# Fitting a minibinder to a phage connector protein

A phenylalanine sits on a helix near the end of our target, the phage gp6-like head-tail connector protein, offering a broad, nonpolar ring to anything that approaches. Around it lies a mostly helical site that mixes hydrophobic, polar and charged side chains.

Target sequence: MAVLTLEETKQYLRVDSSDEDGFISGLIETGERLCADVARMELSELEAHLPMVRIAVLYAAAYLYEHREQADHGELVQTLRSLLFGIRKEVF

Starting minibinder, 65 residues: NDHLSPKTLHMIRVLRYYKGNLQKLVVILKRKVAEGPNPKNEEFVVVLKARIKEMEEEIAELEAQ

Computed backbone of the complex, before any changes:
Amino acid sequence: MAVLTLEETKQYLRVDSSDEDGFISGLIETGERLCADVARMELSELEAHLPMVRIAVLYAAAYLYEHREQADHGELVQTLRSLLFGIRKEVF
Amino acid sequence: NDHLSPKTLHMIRVLRYYKGNLQKLVVILKRKVAEGPNPKNEEFVVVLKARIKEMEEEIAELEAQ
């Protein structure tokens, strides 16, 4: 599932080279999984059609890119909870 | 609102808490935009404000119960 392209994520991070493409792609995937967990939705339900999901995944990828050496990302989780609160209420 | 159930009041309180967190993020991103051009941060501010408005509408709907 590709909520974001690698290229648009790199533009946000201001990364010009391809040296970290695999790493950044992994962060996008990690961000998607974290957002799915926080929203209590399946990955397939996060569809790229929701603008807030795109923002949340991009924020998560950028956060992890800048804080890759930290073991605890509690601030990230709380921000994602704020961004994604209530999105699931549209589920049956 | 005196007629609202405890569950409804709790949901309003939770929504206001998360809305406040998003408002703080908007302030932070606006400072970053003012410090230099970053079209993505401008886009995020617009999307965040729309989400904040959605939360305000949800709160108003709950308060009207």

Every structure and outcome here is a computed prediction, and none has been checked by experiment. Each design adds mutations to the template, meaning the best design so far, and replaces it only by ranking better.

## 1. Binder positions 47 and 51

After the mutations valine 47 to leucine and arginine 51 to alanine, the binder is predicted to hold the target more loosely than the template does. Both lie in the binder's second helix, where one adds bulk and the other removes a positive charge. Neither design can be placed reliably on the target, so contacts cannot explain the decline.

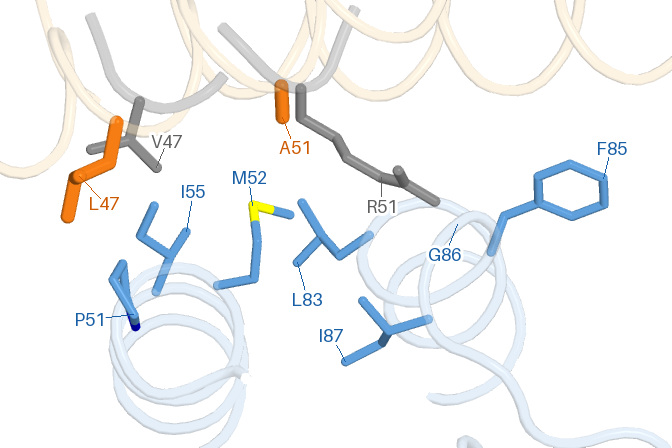
Valine 47 to leucine and arginine 51 to alanine, with old side chains gray, new ones orange, and target residues including Pro51, Ile55 and Phe85 blue. Here and below, any dashes link polar atoms that lie close in one sampled model; a bond that most other predictions lack is treated as absent in the text.

## 2. Binder positions 17, 18 and 51

What tyrosine 17 to glutamine, tyrosine 18 to isoleucine and arginine 51 to aspartate do together is reduce predicted binding. The binder's first helix loses two aromatic rings, and a charge reverses on its second. With the binding arrangement still uncertain, we cannot single out a cause.

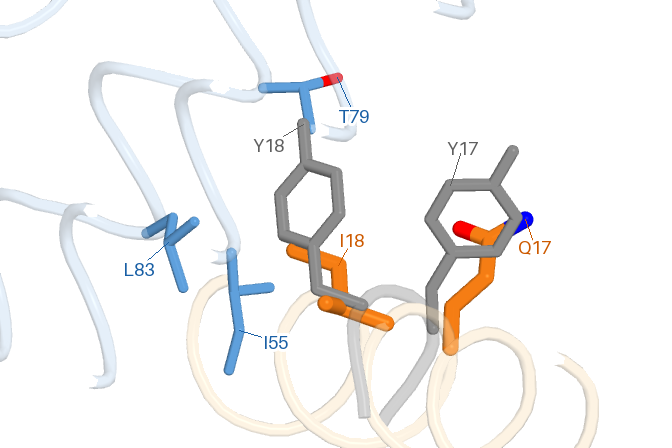
Tyrosine 17 to glutamine and tyrosine 18 to isoleucine, overlaid near target Ile55, Thr79 and Leu83.

## 3. Binder positions 17, 25 and 44

Under tyrosine 17 to histidine, leucine 25 to phenylalanine and phenylalanine 44 to methionine, modelled binding is worse. These mutations redistribute aromatic bulk across both binder helices, but there are no dependable contacts to interpret.

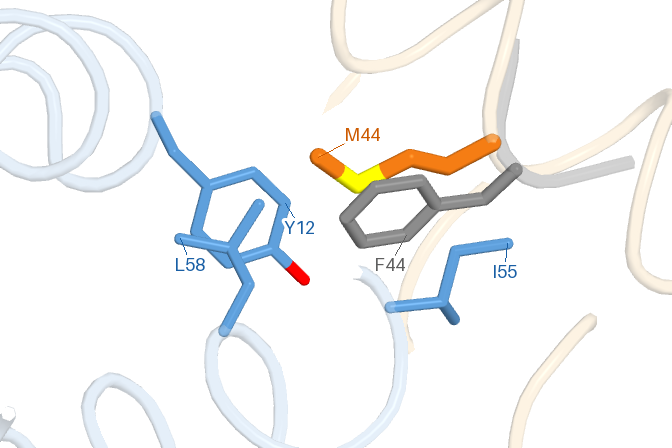
Phenylalanine 44 to methionine, near target Tyr12, Ile55 and Leu58.

## 4. Binder positions 25, 37 and 51

Per the model, leucine 25 to lysine, proline 37 to alanine and arginine 51 to alanine probably leave recognition of the target about where it was. The binder gains a charge in its first helix, loses a rigid loop residue and sheds a charge in its second helix. Its placement remains unresolved, and the template stays.

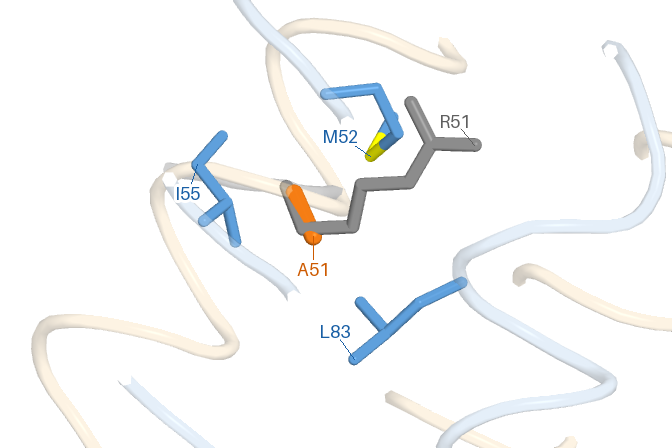
Arginine 51 to alanine, overlaid near target Met52, Ile55 and Leu83.

## 5. Binder position 47

After valine 47 to methionine, the binder is expected to hold the target about as tightly as the template does. A longer, more flexible hydrophobic side chain in the second helix does not settle how the proteins meet, so the starting sequence remains the template.

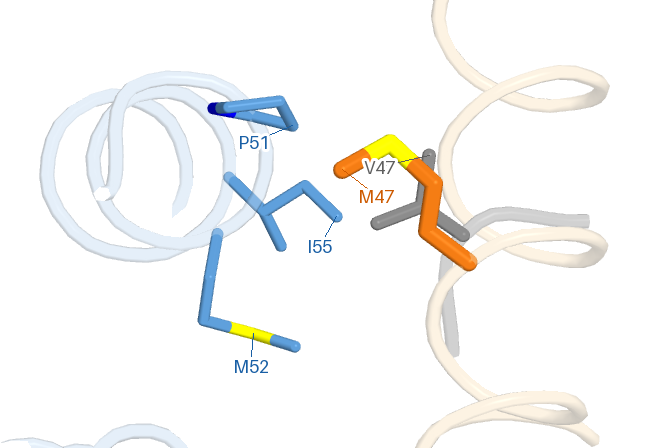
Valine 47 to methionine, near target Pro51, Met52 and Ile55.

## 6. Binder position 18

What tyrosine 18 to histidine does, basically, is boost predicted binding by a large margin. The binder now adopts a well-defined position, in which His18 on its first helix rests against target Arg81, Ser82 and Phe85 and forms a hydrogen bond with Ser82.

Because the mutation comes alone, it earns the credit. A reasonable inference is that histidine's compact ring puts a nitrogen within reach of the serine hydroxyl, where the longer tyrosine would fit awkwardly. This design becomes the template.

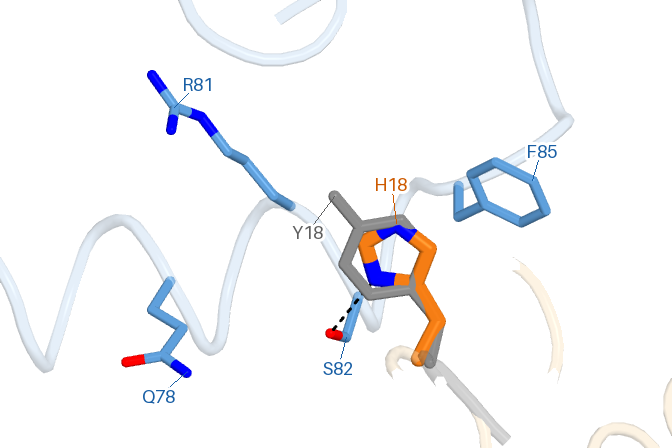
Tyrosine 18 to histidine, near target Gln78, Arg81, Ser82 and Phe85.

## 7. Binder position 48

Under leucine 48 to methionine, predicted binding is far worse. In the template, Leu48 on the second helix nestles against target Met52 and Ile55. With methionine, the model can no longer place the binder reliably. Both side chains are hydrophobic and similar in size, which suggests that leucine's branched shape matters.

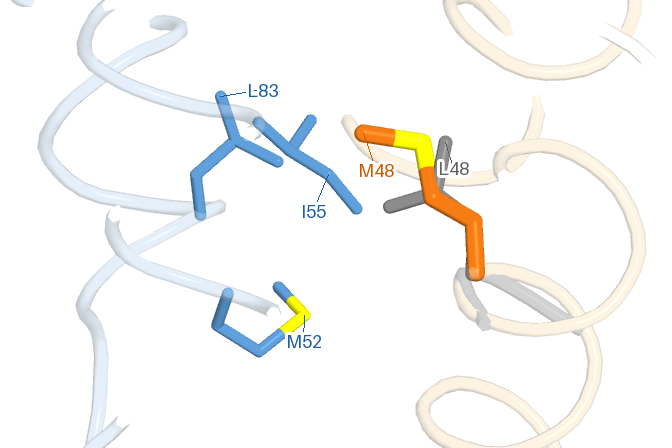
Leucine 48 to methionine, superimposed on the template near target Met52, Ile55 and Leu83.

## 8. Binder position 48

Per the model, leucine 48 to tryptophan probably impairs recognition severely. Leucine's packing against target Met52 and Ile55 again gives way to an uncertain complex. Since both a flexible chain and a large ring fare badly, this spot appears to need a close match in shape. Leu48 stays.

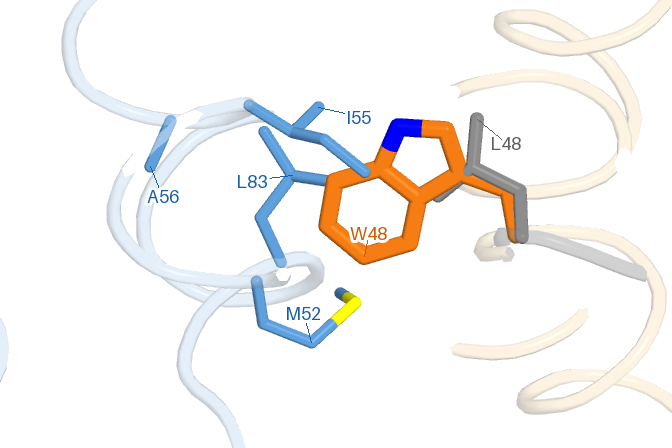
Leucine 48 to tryptophan, superimposed on the template near target Met52, Ile55, Ala56 and Leu83.

## 9. Binder positions 15, 40 and 47

After leucine 15 to phenylalanine, lysine 40 to glycine and valine 47 to alanine, the binder's predicted hold is looser than the template's. On its first helix, Phe15 meets target Phe85, as leucine did.

On the second, Lys40 lay against target Glu8 and Tyr12 and formed a salt bridge with Glu8, whereas Gly40 only grazes Tyr12. Val47 covered target Pro51 and Ile55, but Ala47 scarcely reaches Ile55. Binder Leu48 also loses its packing. Thinner contact along this helix plausibly explains the decline, though no mutation is isolated.

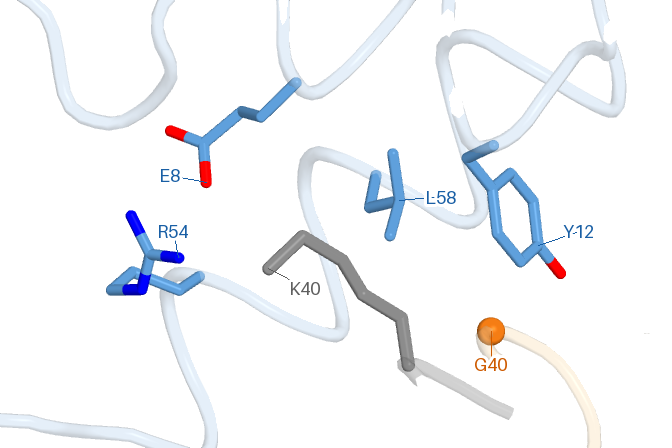
Lysine 40 to glycine, near target Glu8, Tyr12, Arg54 and Leu58.

## 10. Binder position 22

What leucine 22 to phenylalanine does is sharply reduce predicted binding. Leu22, on the binder's first helix, fits against target Ser82 and Leu83, while the variant has no well-defined placement. The rigid ring may be too bulky beside the serine that binder His18 also engages.

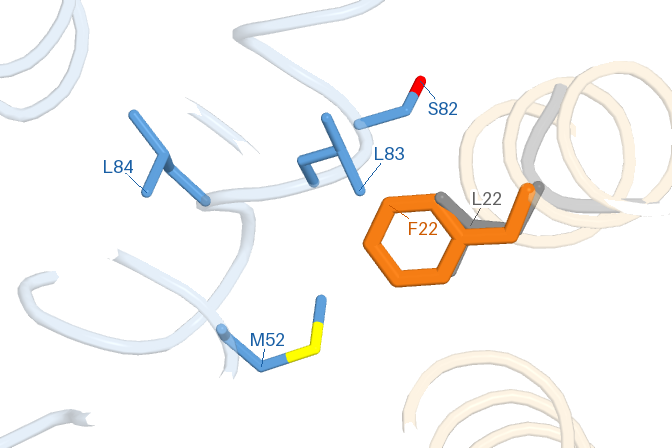
Leucine 22 to phenylalanine, superimposed on the template near target Met52, Ser82 and Leu83.

## 11. Binder positions 22, 44 and 51

Under leucine 22 to tyrosine, phenylalanine 44 to valine and arginine 51 to methionine, computed binding is far worse. In the template, Leu22 contacts target Ser82 and Leu83, Phe44 covers target Ile55 and Leu58, and Arg51 hydrogen-bonds to the backbone of target Phe85. The variant yields no reliable complex. A ring at position 22 is suspect after design 10, but the other mutations may contribute.

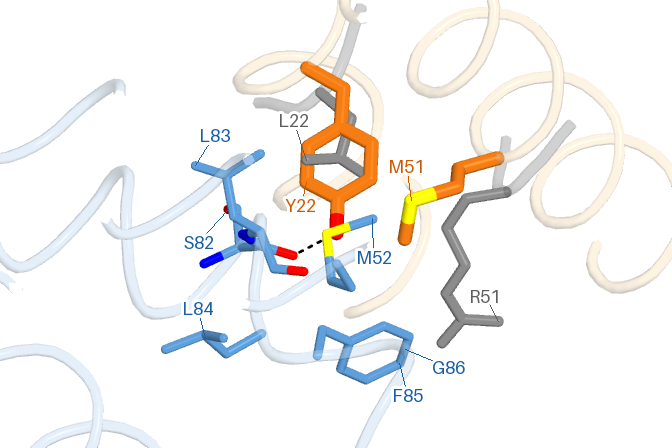
Leucine 22 to tyrosine and arginine 51 to methionine, near target Met52, Ser82, Leu83 and Phe85.

## 12. Binder positions 21 and 29

Per the model, asparagine 21 to threonine and leucine 29 to phenylalanine probably enhance recognition. Both sit in the binder's first helix. Thr21 keeps asparagine's packing and hydrogen bond with target Ser82 and adds contact with Thr79. Where Leu29 only brushed target Tyr12, Phe29 lies against both Tyr12 and Ile55, suggesting that its ring fills spare room.

Elsewhere, binder Leu25 gains contact with target Thr79, and binder Lys32 with target Tyr12. Binder His18 loses target Arg81, while binder Asn38 and Asn41 give up their packing and hydrogen bond, respectively, with Tyr12. Both mutations enter the template, with their separate contributions unknown.

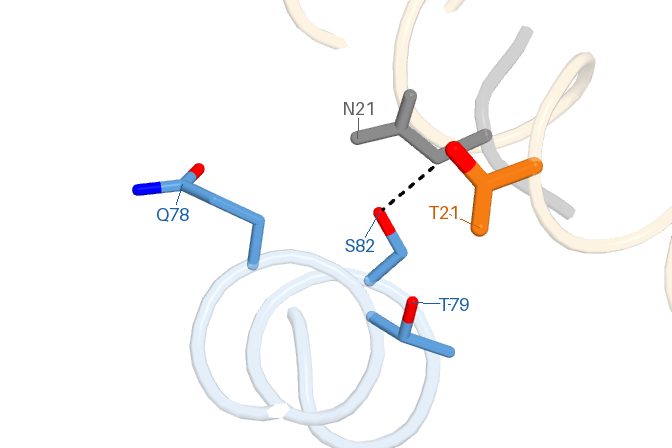
Asparagine 21 to threonine, near target Gln78, Thr79 and Ser82.

## 13. Binder positions 21, 40 and 41

After threonine 21 to asparagine, lysine 40 to leucine and asparagine 41 to alanine, the binder is predicted to hold on more tightly than the template does. The restored Asn21 drops target Thr79 but keeps the hydrogen bond to Ser82. Binder Ala41, like the asparagine it replaces, hardly meets target Tyr12.

Binder Lys40 paired with target Glu8 but also sat near the like-charged Arg54. Leu40 instead packs against target Glu8, Tyr12 and Leu58, and binder Glu43 gains a salt bridge to Arg54. Added packing and less repulsion may outweigh the lost charge pair, although this mutation is not tested alone.

Binder Tyr17 also gains a hydrogen bond to target Gln78, and binder Asn38 regains target Tyr12. Binder Val47 and Leu48 lose target Met52, and binder Arg51 loses its hydrogen bond. This design becomes the template.

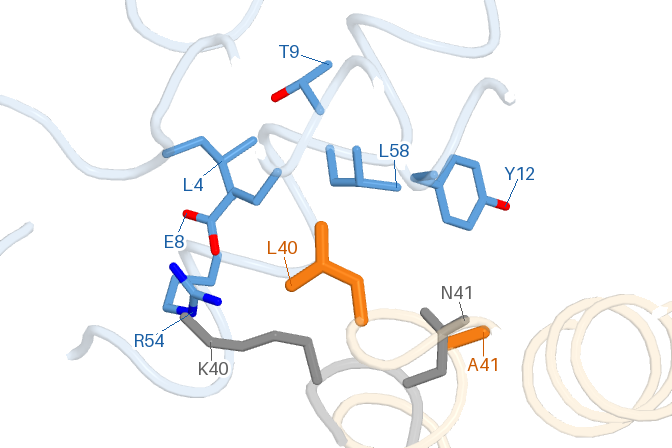
Lysine 40 to leucine and asparagine 41 to alanine, near target Glu8, Tyr12, Arg54 and Leu58.

## 14. Binder positions 43 and 44

What glutamate 43 to aspartate and phenylalanine 44 to arginine do is greatly reduce predicted binding. On the binder's second helix, the shorter Asp43 loses the salt bridge to target Arg54. Phe44 covered target Arg54, Ile55 and Leu58, whereas Arg44 loses Leu58 and brings a positive charge beside Arg54. Together they appear to exchange attraction for repulsion, and the return of binder Arg51's hydrogen bond does not compensate.

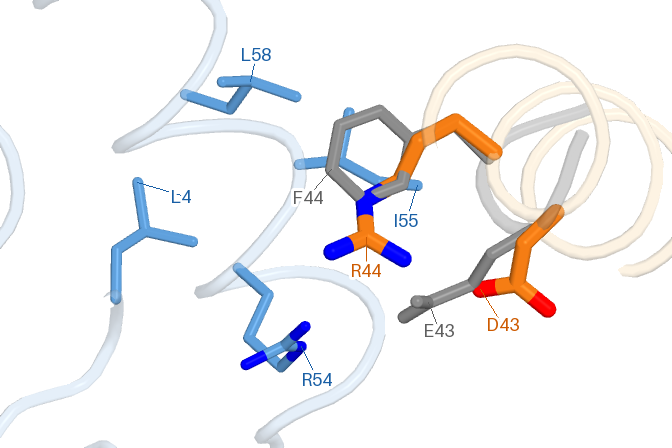
Glutamate 43 to aspartate and phenylalanine 44 to arginine, near target Arg54, Ile55 and Leu58.

## 15. Binder positions 36 and 44

Under glycine 36 to glutamine and phenylalanine 44 to isoleucine, modelled binding is worse. In the binder's loop, Gln36 contacts and hydrogen-bonds to target Arg14, replacing glycine's backbone hydrogen bond. Binder Ile44 keeps target Ile55 and Leu58 but misses Arg54.

Binder Tyr17 loses target Gln78 and binder Phe29 loses target Ile55, although binder Val47 regains target Met52 and the Arg51 hydrogen bond returns. The missing ring may be responsible, but the loss of glycine's flexibility could also matter.

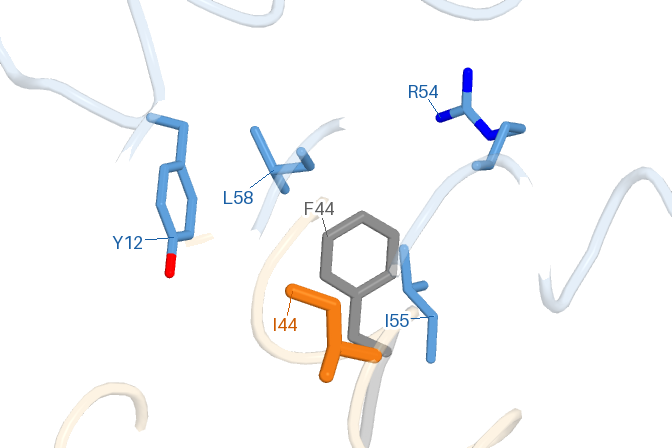
Phenylalanine 44 to isoleucine, near target Tyr12, Arg54, Ile55 and Leu58.

## 16. Binder position 38

Per the model, asparagine 38 to methionine probably leaves recognition intact. This loop residue extends its reach from target Tyr12 to Gln11 and Arg14 as well. Backbone hydrogen bonds also link binder Lys32 to target Arg14 and binder Arg51 to target Phe85. The contacts do not explain why these additions bring no advantage, and the template stays.

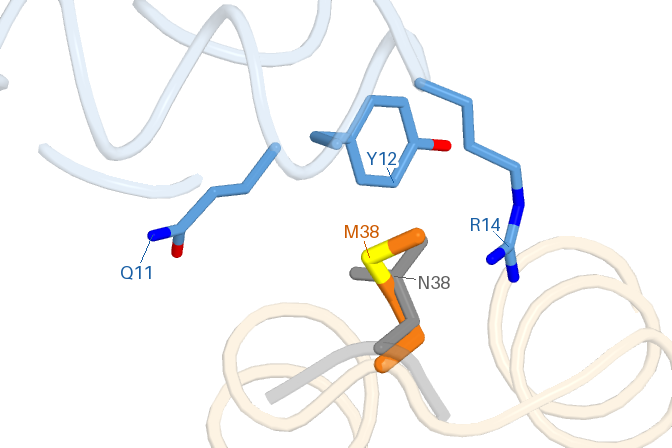
Asparagine 38 to methionine, near target Gln11, Tyr12 and Arg14.

## 17. Binder positions 37 and 40

After proline 37 to isoleucine and leucine 40 to isoleucine, the binder is expected to hold on about as tightly as the template does. Either residue at loop position 37 only skims target Arg14. Ile40 preserves leucine's contacts with target Glu8, Tyr12 and Leu58, suggesting that this patch accepts either shape. Binder Tyr17 loses its hydrogen bond without an evident net cost. Neither mutation is kept.

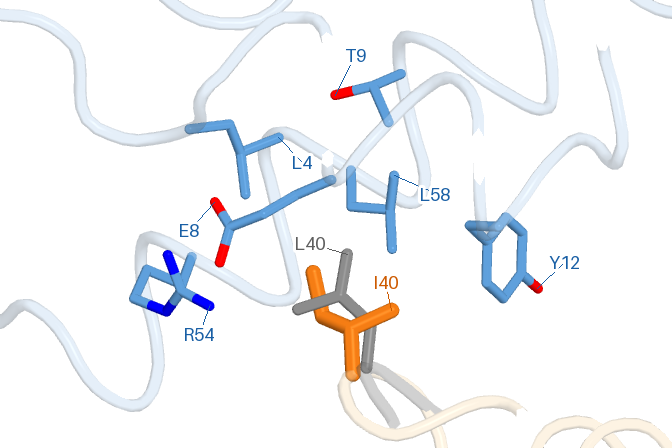
Leucine 40 to isoleucine, near target Glu8, Tyr12, Arg54 and Leu58.

## What the predictions favor

Design 13 is the best of the series, ranking far above the start with a confidently predicted interface. It carries tyrosine 18 to histidine, leucine 29 to phenylalanine, lysine 40 to leucine and asparagine 41 to alanine.

Final sequence: NDHLSPKTLHMIRVLRYHKGNLQKLVVIFKRKVAEGPNPLAEEFVVVLKARIKEMEEEIAELEAQ

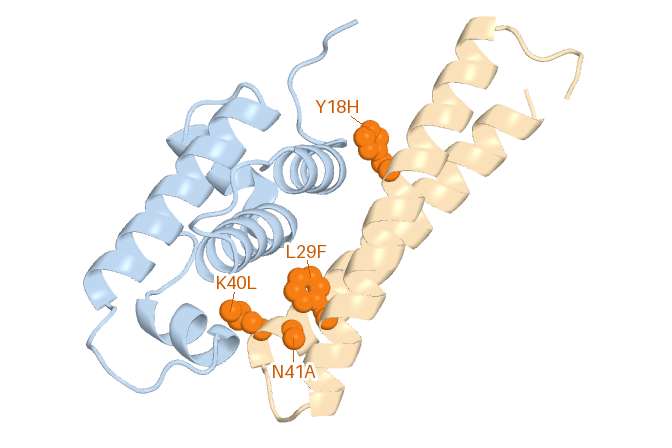
The whole final complex, with the target pale blue, the binder pale orange and side chains that differ from the start as orange spheres.

On the binder's first helix, the predictions favor compact hydrogen-bonding partners for target Ser82: His18 above all, supported by Asn21. Hydrophobic side chains surround them, with Val14 and Leu15 against target Phe85, Leu22 and Leu25 against target Leu83, and Phe29 spanning target Tyr12 and Ile55.

On the second helix, they favor leucine or isoleucine at position 40, glutamate at 43 to reach target Arg54, and Phe44, Val47 and Leu48 around target Ile55. Every design that replaces Phe44 ranks lower, though each carries other mutations too.

The changes to avoid, by these predictions, are aromatic rings at binder position 22, methionine or tryptophan at 48, and probably very small residues at 40 and 47 or positive charges near target Arg54. This target appears to want closely fitted hydrophobic side chains, with polar groups placed where a partner is within reach.